# Side-chain replacements in a minibinder against ribonuclease H

The target was ribonuclease H from Chloroflexota.

Target sequence: MPRLYLRASCKGNPGPGGWGVVLEEGDDTEQASGSEPQTTNNRMEITAAIEGLLLLPPGSEVQIFTTSDYVYQGITQWIRNWRKRNWMKKGGEKPVANADLWQALDKLADNYTIRWINAKGRDLTGLEEAGKLAANAIQVV

Starting binder: QRESSEEEADRVFRLFRRVFPAAKRGKISKSSINALRKLLIEFLENNSGVSSDEIREFLRLYWIFRRARKQ

Predicted complex (target, then binder):
Amino acid sequence: MPRLYLRASCKGNPGPGGWGVVLEEGDDTEQASGSEPQTTNNRMEITAAIEGLLLLPPGSEVQIFTTSDYVYQGITQWIRNWRKRNWMKKGGEKPVANADLWQALDKLADNYTIRWINAKGRDLTGLEEAGKLAANAIQVV
Amino acid sequence: QRESSEEEADRVFRLFRRVFPAAKRGKISKSSINALRKLLIEFLENNSGVSSDEIREFLRLYWIFRRARKQ
């Protein structure tokens, strides 16, 4: 089963941010990274999930390791109510925070079989490498 | 609103289809693949009542392009 490791980094909130992903499948690895000049930690964490999934063919089964409580809670718990409320906060006045990225992730994830793992605090090589990618992406500007 | 969503989906789908023959021949560049990836993400973010079948088709086309790319 492929393993996908997700990390994000942001210098300020808002501020320059980066995301990094590592995909492991047997002995093969694939990496990707990117940056945004003005963003938040939470936005980069969701972006890492979107970009990581795009390394895999649709219909793939994958284990996804995130260190983000925000992403983990969102995709495993909050997203059900967000769908019901058409991505609006309770009361209907404003979209949920990061609704654009959450809707993108939700639509994309439906094309995969995903086992989400909250790996916060775990010492995994794939997470360490993804973290380096995320941080290094910011320095390119 | 719904008209705008359908128009967006048509534009994205036409773009993928225009690039597809070159990708099948192994002539699509890495930079073009990155452009298609960014466009797909932007399309998903803008949410427009696009059907699950359309999203699945865009992903299949994107993956075909990735496999067909040459360095």

All structures and outcomes here were computed, and none was measured in an assay.

## 1. R37A, S52V and L59W

Compared with the starting design, the first baseline, the mutant carrying R37A, S52V and L59W showed a large loss of predicted affinity. It could not be placed reliably on the target. In the baseline, R37 on binder helix 2 formed a salt bridge with target E51, while L59 on helix 3 lay against target P58, L108 and N111; S52 was peripheral. Alanine cannot pair with an acid, and tryptophan may have been too bulky.

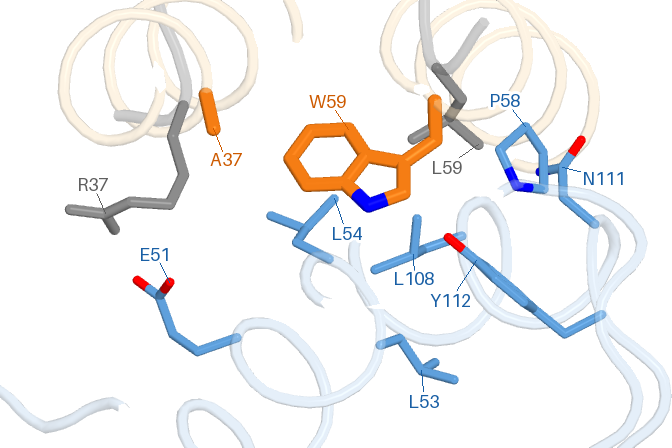
L59W and R37A overlaid on the baseline pose near target E51, L54, P58 and L108, with old side chains gray, new ones orange and target residues blue. In every panel, a dashed line is a polar contact in that particular model; the text goes by what most predictions agree on, which may be fewer bonds.

## 2. I41F, L44Q, E45P and R56K

When I41F, L44Q, E45P and R56K were applied, modelled binding weakened sharply, leaving no dependable pose. On helix 2, I41 had rested on target I50 and L54, and L44 on target A104, K107 and L108. Added bulk or polarity may have spoiled this largely hydrophobic fit, and proline could have disrupted the helix.

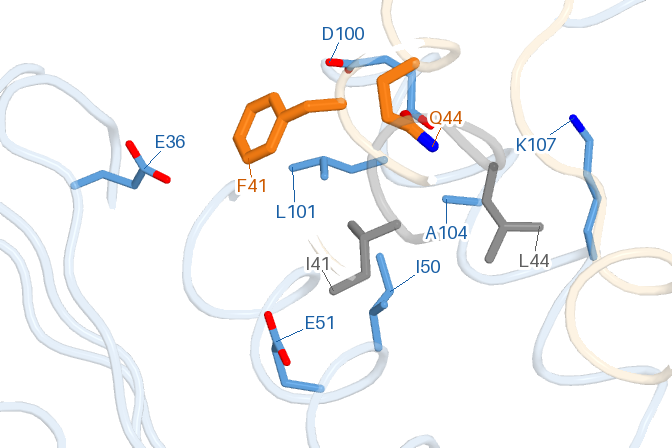
I41F and L44Q overlaid on the baseline pose near target I50, A104 and K107.

## 3. I55S, L59A and R60V

Predicted binding with I55S, L59A and R60V worsened. On helix 3, S55 gained hydrogen bonds to target K107 and N111, and V60 settled against target P58, but A59 only grazed target P58 and L108. The new contacts may not have repaid the lost hydrophobic burial.

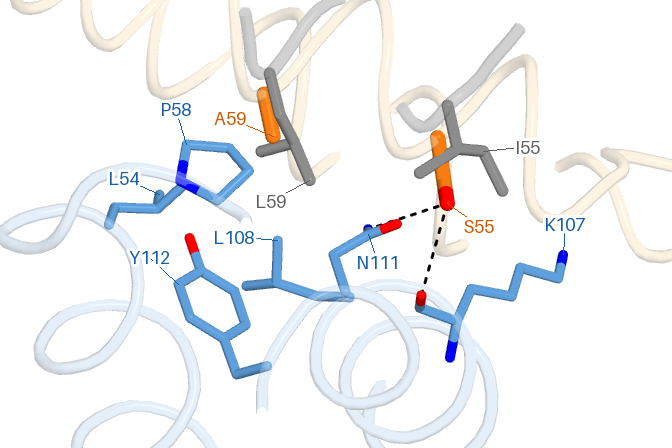
L59A and I55S beside target P58, K107, L108 and N111.

## 4. L40P, L44I and Y62K

If L40P, L44I and Y62K were made, binding would probably be severely compromised. No credible complex emerged. Proline threatened helix 2, isoleucine reshaped the side chain facing target A104 and L108, and lysine replaced a helix 3 ring that had covered target L54. Any of these could have contributed.

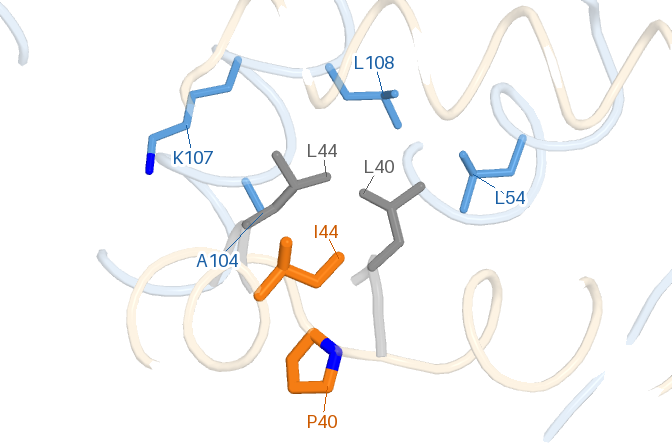
L44I and L40P overlaid on the baseline pose near target L54, A104, K107 and L108.

## 5. E45H, Y62R, W63F and R66Q

As a result of E45H, Y62R, W63F and R66Q, predicted affinity fell steeply, and the binder's position became uncertain. On helix 3, W63 had spanned target L55 through P58, and R66 had paired with E30 on a target strand. Losing that charge pair, or placing a charge by target L54 at binder position 62, may have been costly.

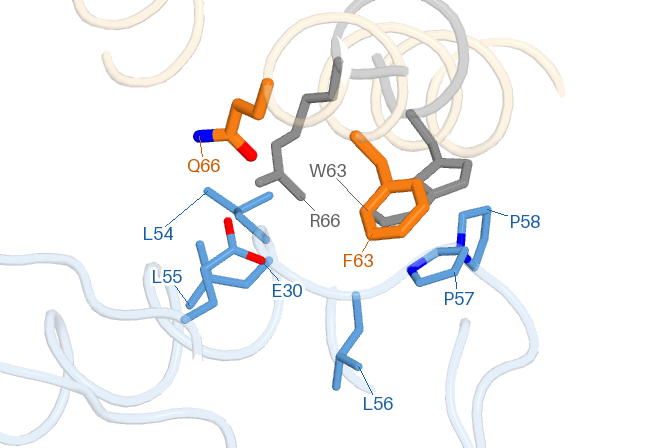
W63F and R66Q with target E30 and L54 through P58.

## 6. W63Y

In the presence of W63Y, modelled binding appeared essentially unaffected. The smaller ring kept the contacts with target loop residues L56 and P57 but gave up L55 and P58, while binder R66 gained a hydrogen bond to the target L54 backbone. Tyrosine seemed sufficient here, but the baseline was retained.

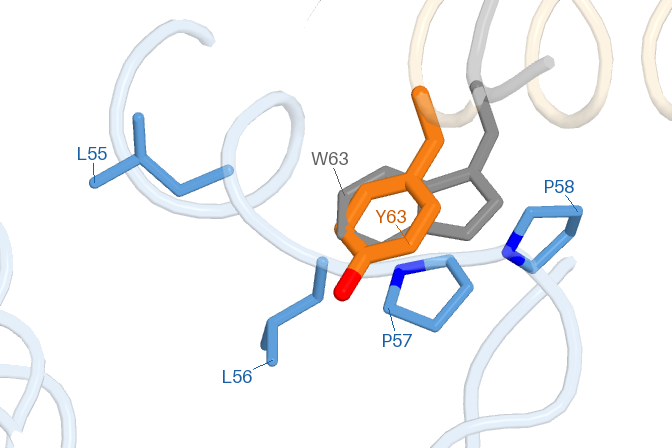
W63Y beside target L55, L56, P57 and P58.

## 7. L59I

Compared with the baseline, the L59I mutant showed no appreciable change in predicted affinity and was not adopted. Isoleucine met the same target residues, P58, L108 and N111, suggesting that this site accepted either branching of a medium aliphatic side chain.

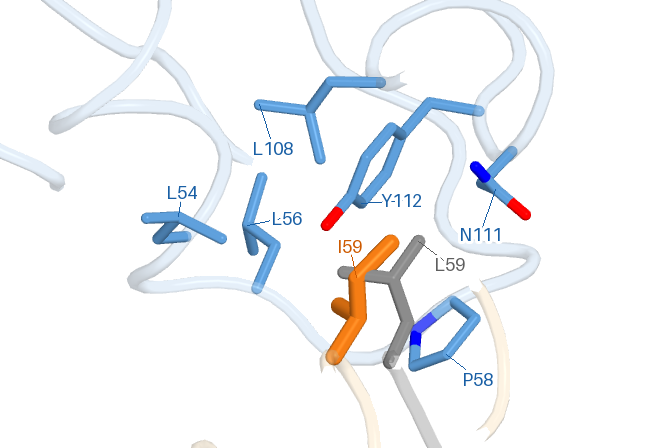
L59I among target P58, L108 and N111.

## 8. N47G, I55Q, R56A and Y62L

When N47G, I55Q, R56A and Y62L were applied, computed binding weakened. Glycine in the binder loop lost a hydrogen bond to target K107, Q55 traded packing on K107 for a hydrogen bond to target N111, and L62 scarcely reached target L54. Binder R66 also lost its salt bridge. Together, these losses probably outweighed gains such as A56 meeting target P58.

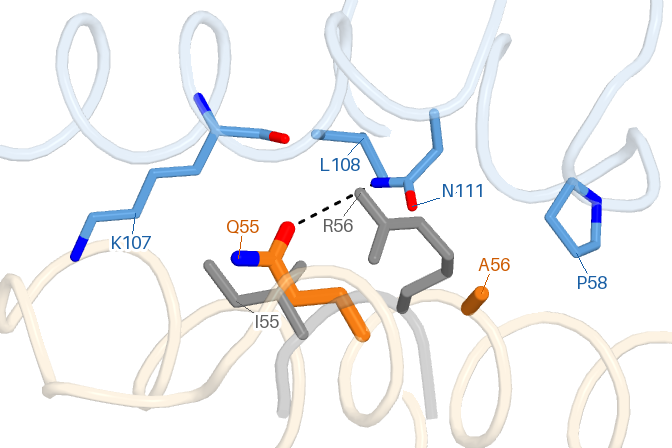
I55Q and R56A near target P58, K107 and N111.

## 9. L39A, E45R and R60Q

Predicted binding with L39A, E45R and R60Q improved, and this mutant became the baseline. On helix 2, E45 had placed a negative charge beside target D100. Arginine formed a salt bridge there and also lay against target L101, although it approached the positive target R43. Positions 39 and 60 made little or no contact, so charge reversal was a plausible explanation, though it was never tested alone.

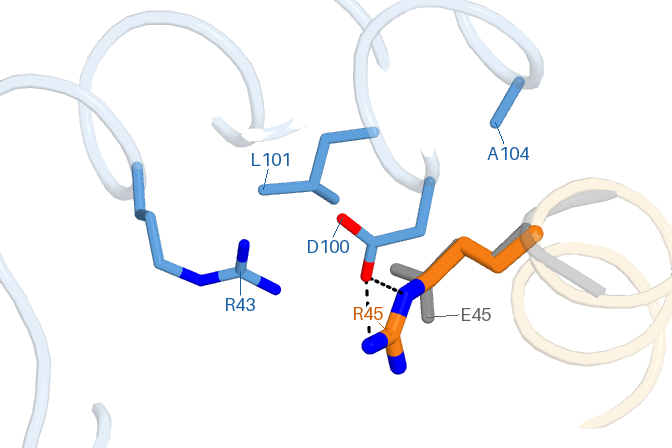
E45R near target R43, D100 and L101.

## 10. R37K, I41L, L59E and K70A

If R37K, I41L, L59E and K70A were made, binding would probably be greatly impaired. K37 preserved the salt bridge to target E51, but L41 lost target I50, and A70 could not pair with target E30 as lysine had. E59 hydrogen-bonded to target Y112, yet put a carboxylate among target L54, P58 and L108, where shedding water was probably expensive.

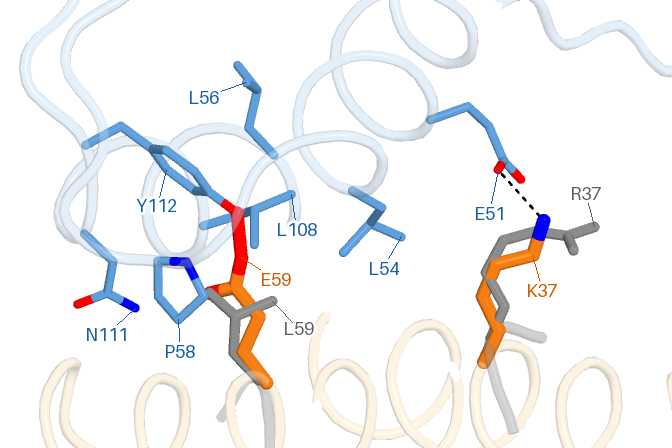
L59E and R37K near target E51, L54, P58, L108 and Y112.

## 11. I55L

With I55L, predicted affinity held roughly level, and the baseline stood. Leucine lay against target K107 just as isoleucine had. Either isomer could presumably cover the nonpolar stem of that lysine.

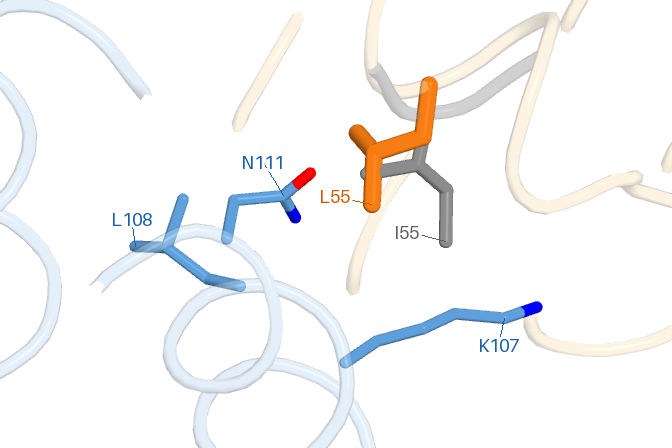
I55L near target K107, L108 and N111.

## 12. I41Q, R45F and V50I

In the presence of I41Q, R45F and V50I, modelled binding appeared diminished. Q41 hydrogen-bonded to target E51 but left target I50 and L54. F45 reached target I50, L101 and A104 at the expense of the D100 salt bridge, while binder loop residue I50 bonded to target K107 through its backbone. Exchanging polar and nonpolar roles along helix 2 seemed to suit this surface poorly.

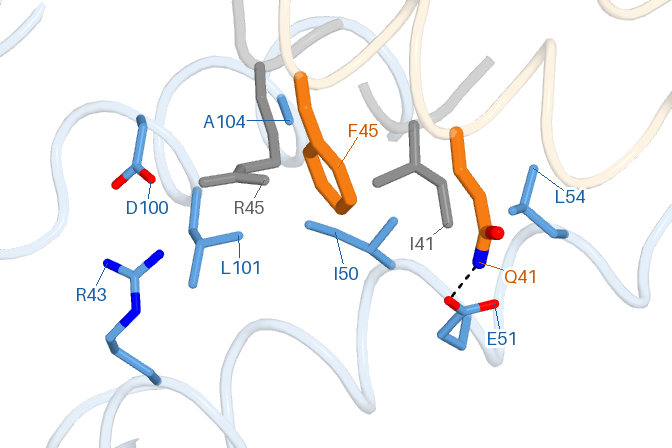
R45F and I41Q near target I50, E51, L54, D100 and L101.

## 13. R37K, R45Y, Q60I and K70Y

Relative to the baseline, the mutant carrying R37K, R45Y, Q60I and K70Y showed a large loss of predicted affinity. K37 kept the contacts of arginine, and I60 gained packing on target P58. Neither tyrosine could maintain its predecessor's salt bridge, to target D100 or E30, which may have driven the decline.

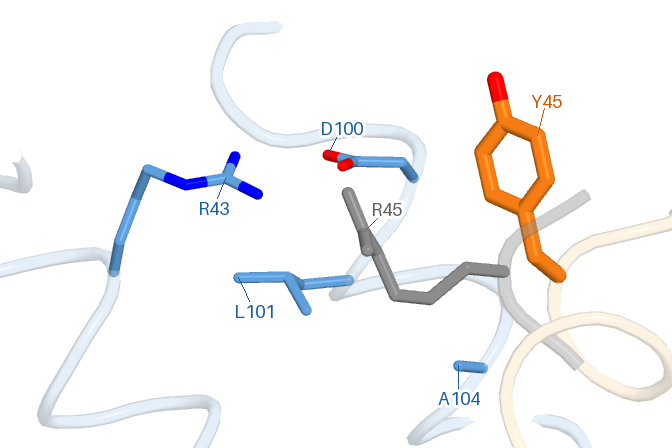
R45Y near target R43, D100 and L101.

## 14. I41L, R45H, S48D and R56T

When I41L, R45H, S48D and R56T were applied, computed binding weakened. L41 again lost target I50, H45 lay on target L101 and A104 without pairing with D100, and D48 in the binder loop lost a backbone hydrogen bond to target K107. A new hydrogen bond from T56 to target N111 apparently did not compensate.

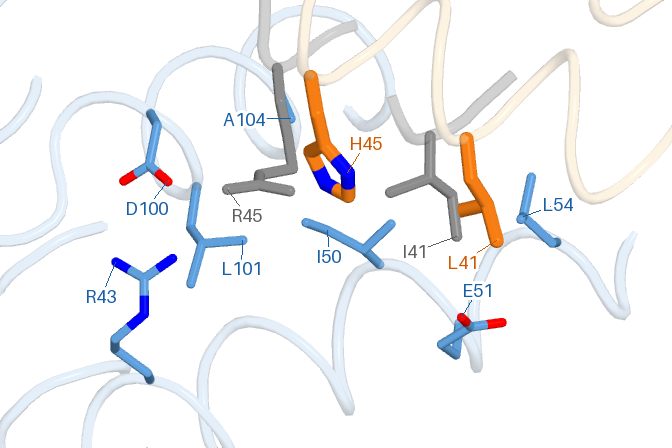
R45H and I41L near target I50, L54, D100, L101 and A104.

## 15. E54I

Predicted binding with E54I improved, and the replacement was carried forward. Neither side chain at this helix 3 position touched the target consistently, so the contacts did not explain the gain.

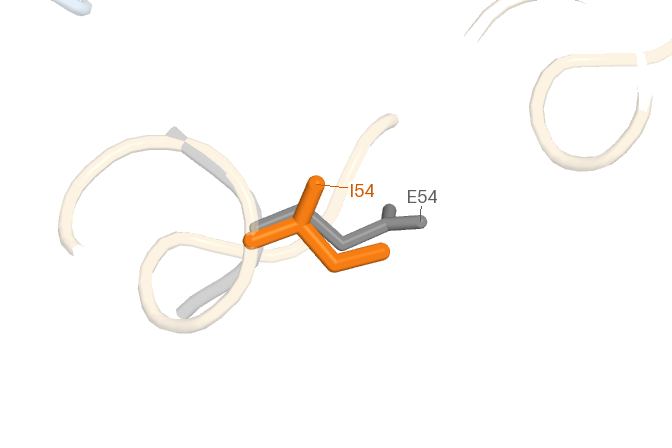
E54I, with no target residue close enough to be drawn.

## 16. I41L, S48G, Q60M and Y62L

If I41L, S48G, Q60M and Y62L were made, binding would probably be much poorer. This time L41 kept target I50 but lost E51 and L54, and G48 gave up contact with target Q103 and a hydrogen bond to K107. M60 gained packing on target P58, while position 62 remained marginal. Looser packing along helix 2 and the following loop may have been responsible.

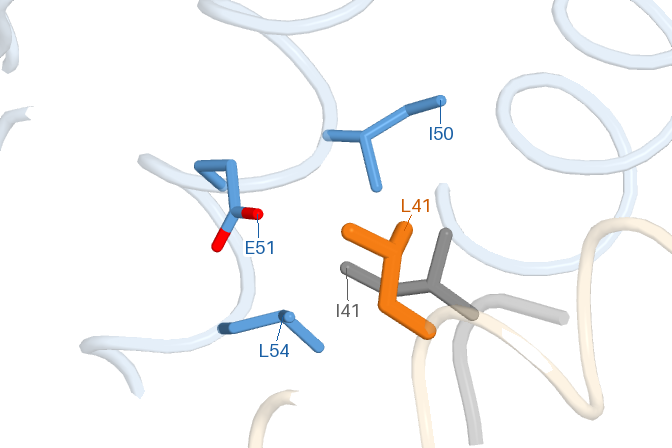
I41L near target I50, E51 and L54.

## 17. N46K, G49P, W63Y and R67Q

As a result of N46K, G49P, W63Y and R67Q, predicted affinity increased, and all were kept. In the binder loop, K46 made a backbone hydrogen bond to target K107 as S48 lost one, and L44 gained contacts with target K107 and L108. Y63 covered target L56 and P57, while P49 and Q67 made no lasting contact. Because W63Y alone had been neutral on an earlier baseline, a better-seated loop was a possible, unproven explanation.

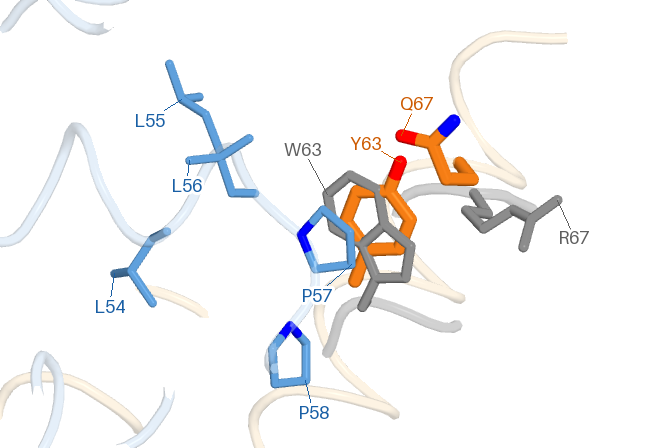
W63Y and R67Q near target L54 through P58.

## What the predictions favored

The best design was mutant 17, which carried L39A, E45R, N46K, G49P, E54I, R60Q, W63Y and R67Q. It had a confidently modelled interface and far better predicted binding than the start.

Final binder: QRESSEEEADRVFRLFRRVFPAAKRGKISKSSINALRKALIEFLRKNSPVSSDIIREFLQLYYIFRQARKQ

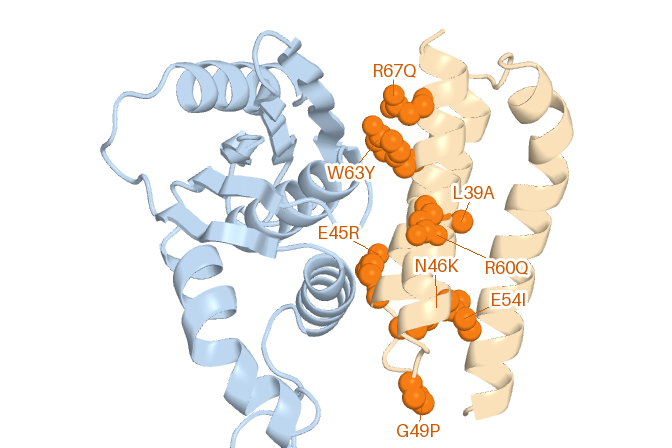
The final complex, with the target pale blue, the binder pale orange and side chains differing from the start as orange spheres.

The predictions favored a hydrophobic center. Binder I41 covered target I50 and L54, L44 covered target A104, K107 and L108, and Y62 rested on target L54. Leucine or isoleucine served at binder position 55, against target K107, and at 59, against target P58 and L108. Tryptophan or tyrosine served at 63, over target L56 and P57.

Around this center, the favored designs set positive charges against the target's acids: binder R37 against E51, R45 against D100, and R66 and K70 against E30. The binder backbone at 44 and 46 hydrogen-bonded to target K107.

Replacements to avoid included proline in helix 2, polar or charged side chains in the center, loss of the salt bridges, and even leucine at 41. These cautions remained inferences, since every mutant with weaker predicted binding carried several replacements at once.